The starting design is a helical minibinder of 70 residues, set mainly against loops of the bacterial outer membrane lipoprotein Blc. Nothing here is measured in a lab: structures and outcomes alike are computed predictions.

Target sequence: MKIYWFLLVFCFYGCTISLDGPEQPVKYVDLEKFMGKWYVIAFTPTFVDEGAENGIETYRLGEDGNIEIEYTFSIDGEFESHLQTGIVQPEPSNAKWRLKYNWLLSFDYYLIVEIDPEYEYTVIGVPDRSYVWVMSREKKMDEKLLVEILTRLKERGYDMEKIERMKFST

Starting design: MSKQQRKNVRNLVKIFLKAARWLEKRGRPSAEFAEIGERVARLKAKAERDEDVDPEEVKELVERIQRLAQ

Predicted structure:
């Protein structure tokens, strides 16, 4: 049996094409600290949430380690609620989630790409950088901080022309 | 047809109409999107007649709509 056959077979079985994009999550997220309500401050609209106001993402950690996700907003005064399940991937970061039953969104992975050390803001992206959400525990974010975040997103390769500010009403 | 099937068809119609508006605003009509619309209309008509709708067809159409409206 020639050694070349083993090398060829092993290379083919060991060479898988990654469908992940270039974006990388942060090194670690404490999932319990991440849970709860996040106000969307700036975002890339999809066809589902174009014109959205009062965007809120709410996360709850289930007993199975999955994350229950509710995204709510209003368009022209009409309230919408969208439910998803996040499956935390088996890696040490806790910052890459596969979305299950995502009938309303067009991406497979949710990446936490920035997290405030005090968990006061976060930035969520997708592998190919086509969508981003800048979120805060409060409806308003300091403008200097928001500009710094958006500048980092531009440097990472996000299309800044597609990012919009969320409007909140009282 | 079941309550869930009826809800799924209603949701499919909603997301189709959202995508139609999105694509029209951006000048991106396509023959594929028009074909999807014909299938959505057929499923809506089946639901109005209380006929069963294949859940895999609904899922397929949602995924195609999402891809076209990126």
């Amino acid at each position: 049996m020639k050694i070349y056959w083993f090398l060829l077979v092993f290379c083919f079985y060991g060479c898988t094409i990654s469908l992940d994009g270039p974006e990388q999550p942060v090194k670690y997220v404490d999932l319990e600290k991440f849970m709860g309500k996040w106000y969307v401050i700036a975002f890339t609209p999809t066809f589902v949430d174009e014109g959205a106001e009062n965007g809120i993402e709410t996360y709850r950690l289930g007993e199975d380690g999955n994350i229950e996700i509710e995204y709510t907003f209003s368009i022209d005064g009409e309230f919408e609620s969208h439910l998803q399940t996040g499956i935390v991937q088996p890696e040490p970061s806790n910052a890459k989630w596969r979305l299950k039953y995502n009938w309303l969104l067009s991406f497979d992975y949710y990446l936490i790409v920035e997290i405030d050390p005090e968990y006061e803001y976060t930035v969520i992206g997708v592998p190919d950088r086509s969508y981003v959400w800048v979120m805060s525990r409060e409806k308003k974010m300091d403008e200097k901080l928001l500009v710094e975040i958006l500048t980092r997103l531009k440097e990472r390769g996000y299309d800044m022309e597609k990012i919009e500010r969320m409007k909140f009403s009282t | 047809m079941s309550k869930q099937q009826r809800k799924n068809v209603r949701n499919l119609v909603k997301i189709f109409l959202k995508a139609a508006r999105w694509l029209e605003k951006r000048g991106r009509p396509s023959a594929e999107f028009a074909e999807i619309g014909e299938r959505v209309a057929r499923l809506k008509a089946k639901a109005e007649r209380d006929e069963d709708v294949d859940p895999e067809e609904v899922k397929e159409l949602v995924e195609r709509i999402q891809r076209l409206a990126q």

Helices 1 and 3 of the binder gather around target F47, which touches binder I15, K18, A19, W22, I65, Q66 and A69. Nearby, binder K18 forms a salt bridge with target E80, binder K25 and R26 pair with target E50, and binder V62 rests on target W103. Each candidate changes the incumbent, meaning the best binder design so far.

Q: Binder I15, on helix 1, lies against target F47. For predicted binding, is I15L an upgrade or a downgrade?

A: A downgrade, and the starting design stays. The candidate cannot be placed reliably on the target, so no contacts explain the loss. Leucine matches isoleucine in size but branches farther from the backbone, which suggests that shape matters here.

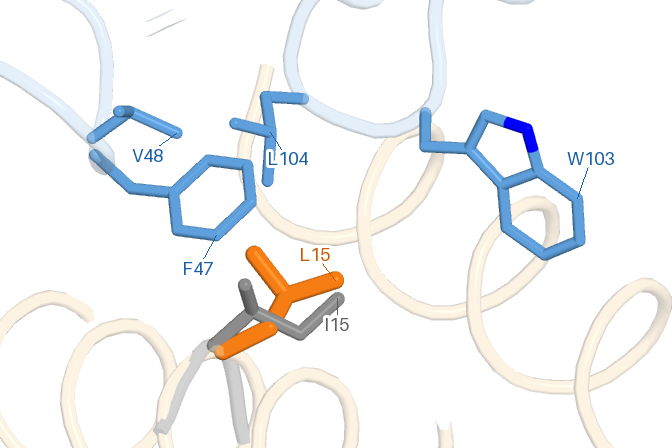
I15L beside target F47, V48, W103 and L104, with the old side chain gray, the new one orange and target residues blue. The close-ups each come from a single predicted structure, whose polar contacts are dashed; the text counts only contacts that most of the models share.

Q: Binder A69, at the end of helix 3, also touches target F47. Is it true that A69I would leave binding unaffected?

A: No, predicted binding drops sharply, and the change is discarded. No dependable bound arrangement emerges. Alanine's lone methyl group probably lets the helix approach the aromatic ring more closely than isoleucine can.

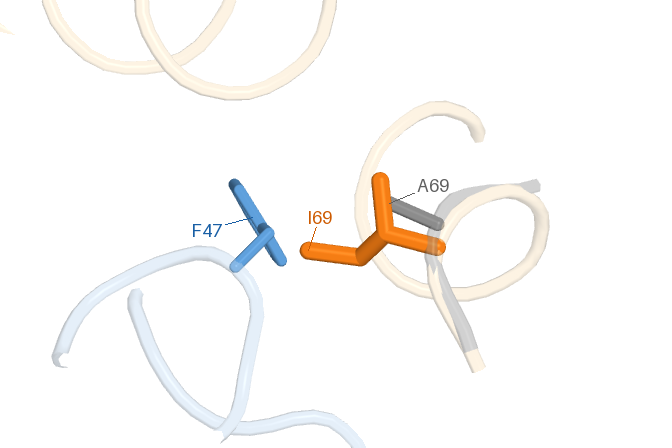
A69I next to target F47.

Q: Binder I15, K18 and I65 all meet target F47. K18 also touches target V48, hydrogen bonds to its backbone and pairs with target E80. Is I15Y/K18A/I65F an upgrade?

A: No, a large predicted downgrade, with no trustworthy pose, so the incumbent stands. Two new rings may crowd target F47 while alanine gives up the lysine's polar bonds, but these effects cannot be separated.

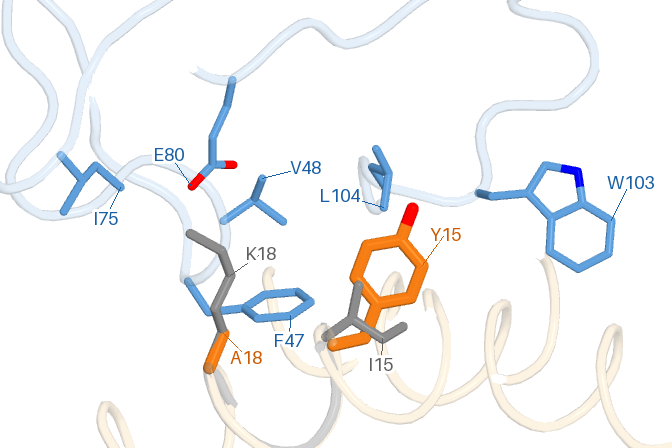
K18A and I15Y among target F47, V48, E80 and W103.

Q: Binder N8, on helix 1, has no consistent partner, I15 touches target F47, and the terminal Q70 grazes target S106 and Y131. What is the expected binding outcome of N8D/I15V/Q70R?

A: Probably improved binding, and all three changes are carried forward. Binder D8 now meets target W103, V15 keeps the contact with target F47, and R70 lies against target F107. Binder K59 also picks up target Y101. A broader interface may be the reason, though this candidate alone cannot say which change matters.

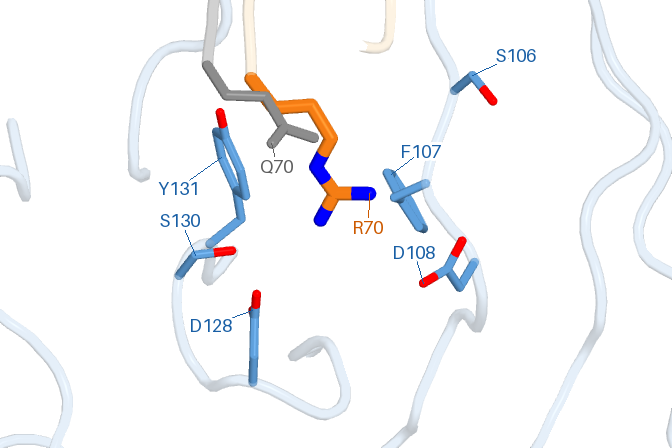
Q70R near target S106, F107, D108 and Y131.

Q: Binder R70 now rests on target F107. Is the R70Q candidate, which restores the original residue, a poorer binder than the incumbent?

A: Yes, it is predicted to be poorer, and arginine stays. Glutamine loses target F107 and only brushes target Y131. Because binder D8 and V15 remain, this reversal isolates a contribution from arginine, perhaps through its reach or its positive charge near target D108 and D128.

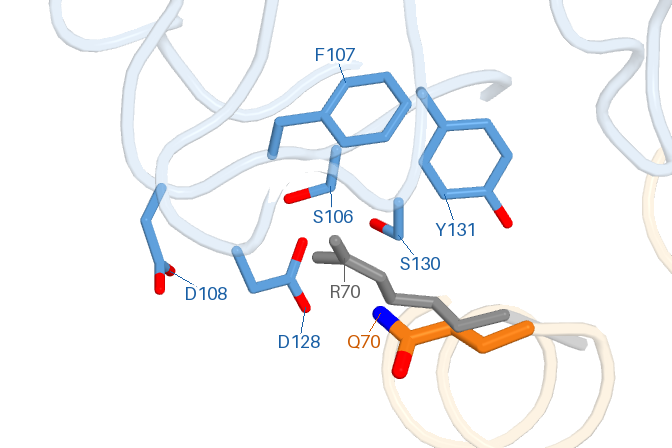
R70Q with target F107, D108, D128 and Y131.

Q: Binder R26 pairs with target E50, E63 skims target Y101, and I65 sits against target F47. With R26Y/E63F/I65Y, would the binder hold the target more firmly?

A: No, far less firmly in the prediction, and none of the changes is kept. The binder's placement becomes uncertain. Removing a salt bridge and adding bulk beside target F47 are both plausible causes.

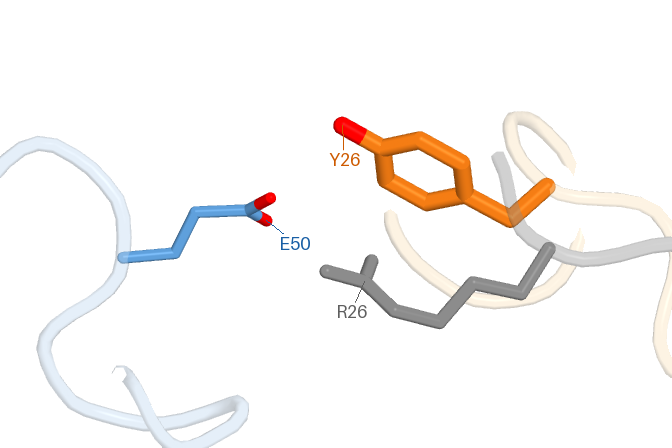
R26Y beside target E50.

Q: Binder R70 still lies on target F107. For modelled binding, is R70I an upgrade or a downgrade?

A: A downgrade, so the incumbent remains. Isoleucine makes only glancing contact with target Y131, while binder K59 loses target Y101 and binder Q66 loses target S106. A short hydrophobic side chain apparently cannot stand in for a long, charged one, even among aromatic neighbors.

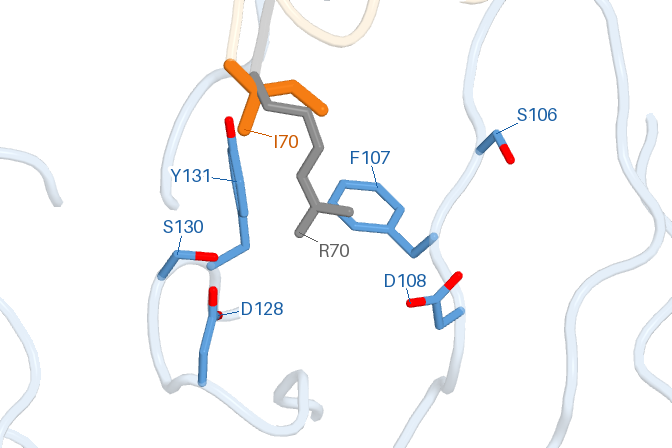
R70I near target S106, F107 and Y131.

Q: Binder Q66, on helix 3, touches target F47, Y101 and S106 and hydrogen bonds to the backbone of target N102. Is it true that Q66V would leave binding unaffected?

A: No, predicted binding rises, and Q66V joins the incumbent. The binder shifts, with valine nestled among target F47, L104 and F107. Binder K59, E63 and R67 gain contacts with target W103, L104 and F107, respectively. On helix 1, binder D8 and N11 leave target W103, and binder K18 stops packing against target V48. A compact nonpolar residue probably seats helix 3 better on this hydrophobic patch, outweighing the lost hydrogen bond.

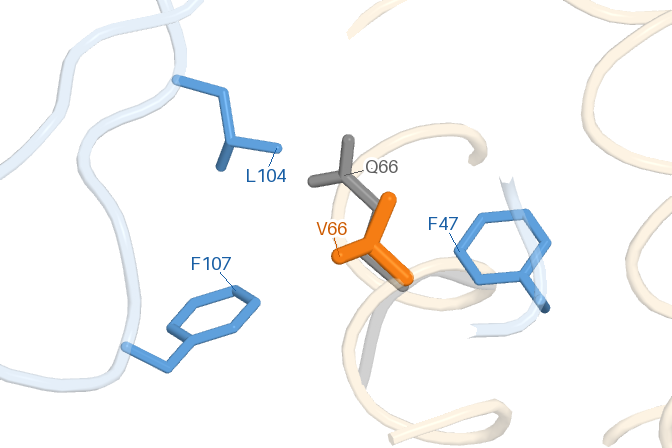
Q66V among target F47, L104 and F107.

Q: In the shifted pose, binder V15 touches target F47 and binder E63 touches target L104. Binder R70 forms salt bridges with target D108 and D128, hydrogen bonds to target S130 and lies against target I17 and Y131. Is V15I/E63W/R70S an upgrade?

A: No, a predicted downgrade, and the candidate is set aside. Binder I15 keeps target F47, W63 spans target L104 and F107, and K18 regains its packing with target V48, but S70 merely grazes target Y131. Losing the arginine's polar network is the likeliest cost, although the changes arrive together.

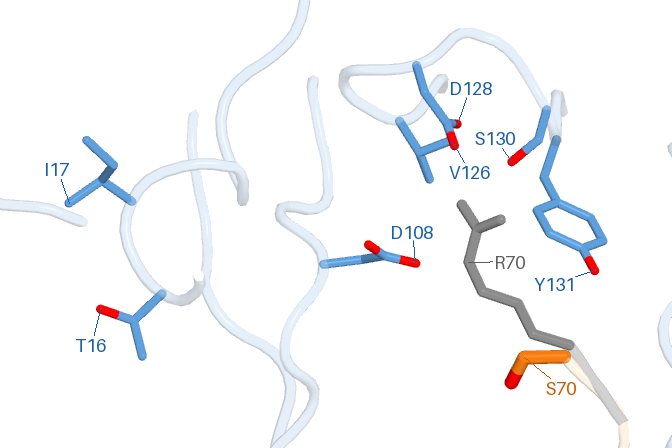
R70S with target I17, D108, D128, S130 and Y131.

Q: Binder W22, on helix 1, lies across target P45, T46, F47 and E50. What is the expected binding outcome of W22Y?

A: Probably improved binding, and this candidate becomes the incumbent. Tyrosine still covers target T46, F47 and E50, and now hydrogen bonds to the backbone of target P45. A smaller ring tipped with a hydroxyl seems to suit a loop that offers both a packing surface and an accessible backbone.

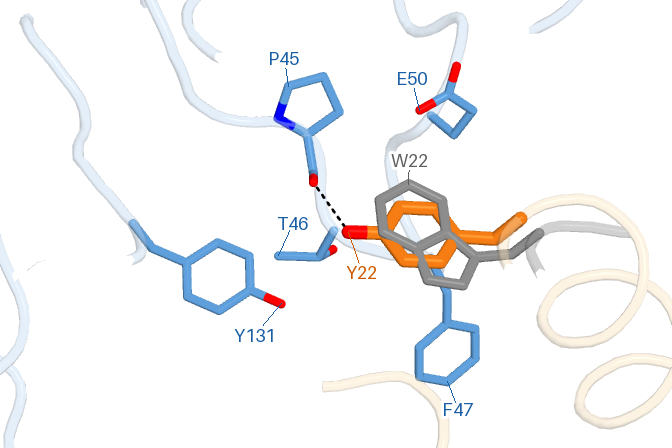
W22Y beside target P45, T46, F47 and E50.

Q: Binder A19, on helix 1, sits against target F47. Is the A19Q candidate a poorer binder than the incumbent?

A: Yes, it is predicted to be much poorer, and alanine is retained. The binder adopts a different pose, in which Q19 has no lasting contact with the target. The space beside target F47 is probably too tight for a longer, polar side chain.

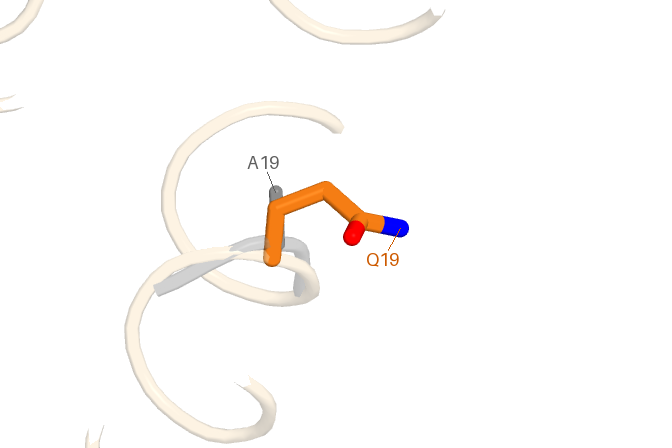
A close-up of A19Q on the binder.

Q: Binder K18 touches target F47 and bonds to target E80 and the V48 backbone. Binder E63 meets target L104 and F107, and binder R67 also meets target F107. With K18L/E63D/R67N, would the binder hold on more firmly?

A: No, its computed hold is far weaker, and the incumbent is unchanged. There is no reliable pose to inspect. Leucine cannot make the lysine's polar bonds, and the shorter residues on helix 3 may fall short of their partners; either could contribute.

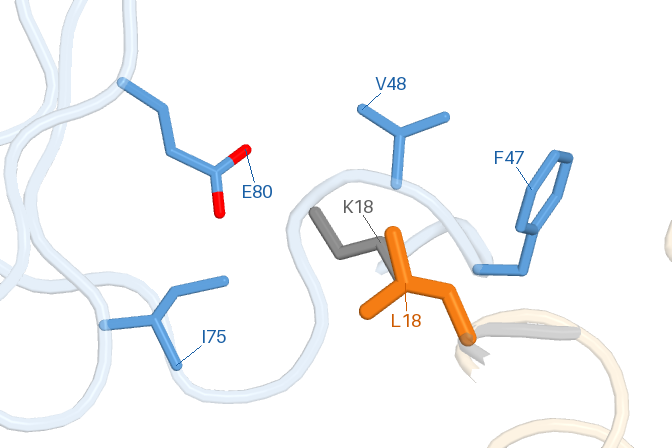
K18L near target F47, V48, I75 and E80.

Q: Binder R26, on helix 1, forms a salt bridge with target E50. For predicted binding, is R26E an upgrade or a downgrade?

A: A steep downgrade, so arginine stays. The candidate finds no convincing position on the target. Reversing the charge probably turns attraction to target E50 into repulsion.

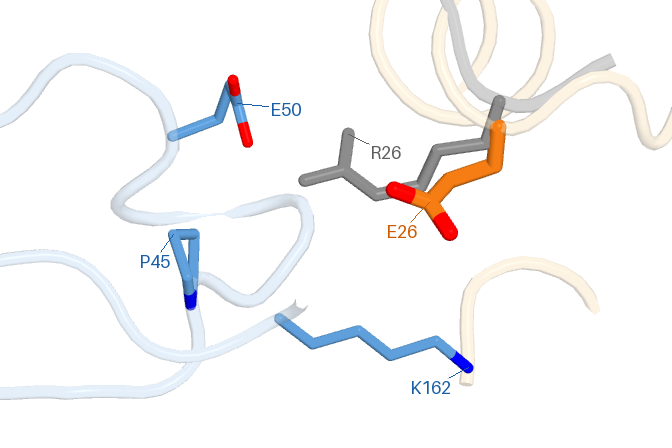
R26E with target P45, E50 and K162.

Q: Binder K18 engages target F47, V48 and E80, Y22 lines the target loop around P45 and F47, and V66 sits among target F47, L104 and F107. Is it true that K18N/Y22R/V66I would leave binding unaffected?

A: No, modelled binding falls greatly, and all three changes are dropped. With the pose unresolved, no single change can be blamed. Each alters a neighbor of target F47, so a shorter reach, a missing ring and added bulk may all disturb the fit.

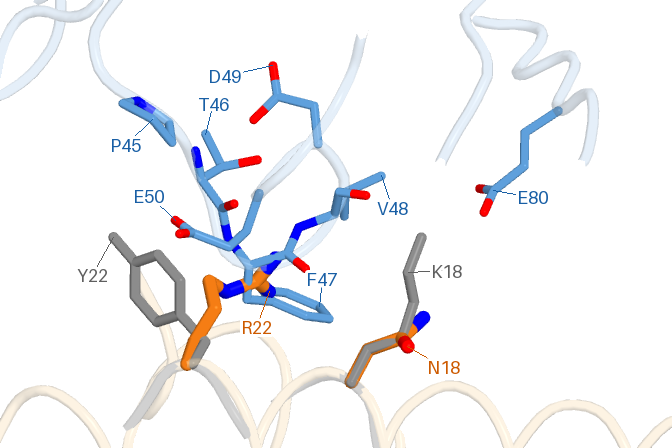
K18N and Y22R among target P45, F47, V48, E50 and E80.

Q: Binder V15 rests against target F47. Is V15I on its own an upgrade?

A: No, more of a sidegrade in predicted binding, and the incumbent keeps valine. Isoleucine touches target F47 too. Both residues branch at the first side-chain carbon, unlike leucine, which may be the shape this site prefers. The result also suggests that the loss with V15I/E63W/R70S comes from its other two changes.

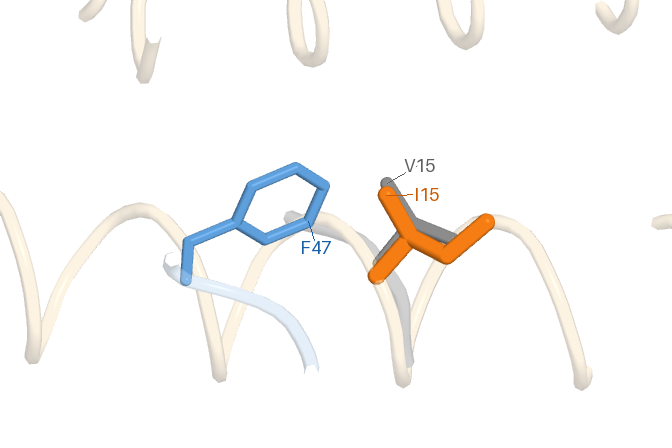
V15I next to target F47.

Q: Binder R70 pairs with target D108 and D128, hydrogen bonds to target S130 and leans on target Y131. What is the expected binding outcome of R70L?

A: Probably greatly diminished binding, and the change is rejected. The pose shifts, with leucine against target T46, F47 and Y131 and its backbone hydrogen bonded to that tyrosine. Binder V62 gains target L104, but Y22 loses its bond to target P45, K59 loses target W103, and V66 loses target F107. The new packing apparently cannot repay the missing salt bridges and the disruption along both helices.

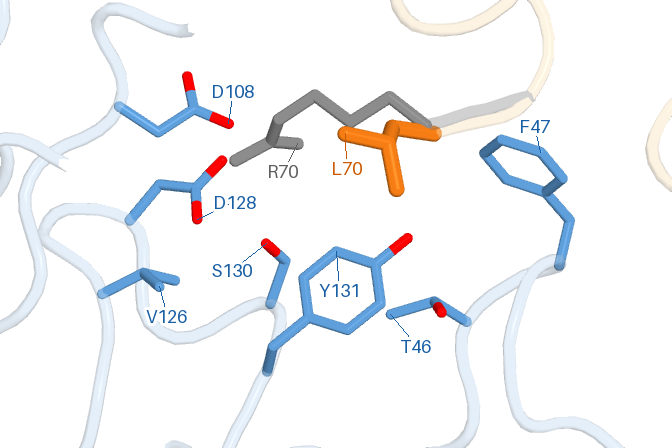
R70L among target T46, F47, D108, D128 and Y131.

The best design overall carries N8D/I15V/W22Y/Q66V/Q70R. It is predicted to bind far better than the starting design, and its interface is modelled with confidence.

Final design: MSKQQRKDVRNLVKVFLKAARYLEKRGRPSAEFAEIGERVARLKAKAERDEDVDPEEVKELVERIVRLAR

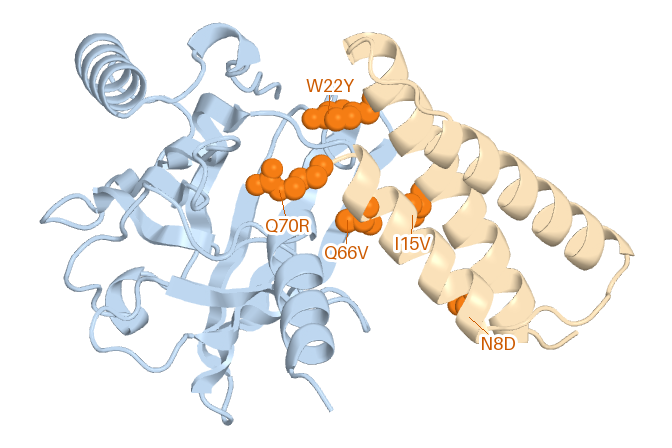
The whole final complex, with the target pale blue, the binder pale orange and side chains that differ from the start as orange spheres.

The predictions favor a binder that fits closely around target F47. That means alanine at binder positions 19 and 69, valine or isoleucine at 15, and tyrosine at 22 to reach the target backbone at P45. Valine at binder position 66 links this cluster to target L104 and F107, while neighboring helix 3 residues cover those two and target W103.

Around that hydrophobic center, the predictions favor long, positively charged side chains. Single changes support binder R70, facing target D108 and D128, and binder R26, facing target E50. Binder K18 and K25 pair with target E80 and E50, respectively, though neither is tested alone. The changes to avoid, as modelled, are extra bulk at binder position 19 or 69, leucine at 15, a negative charge at 26, and a shorter, uncharged residue at 70.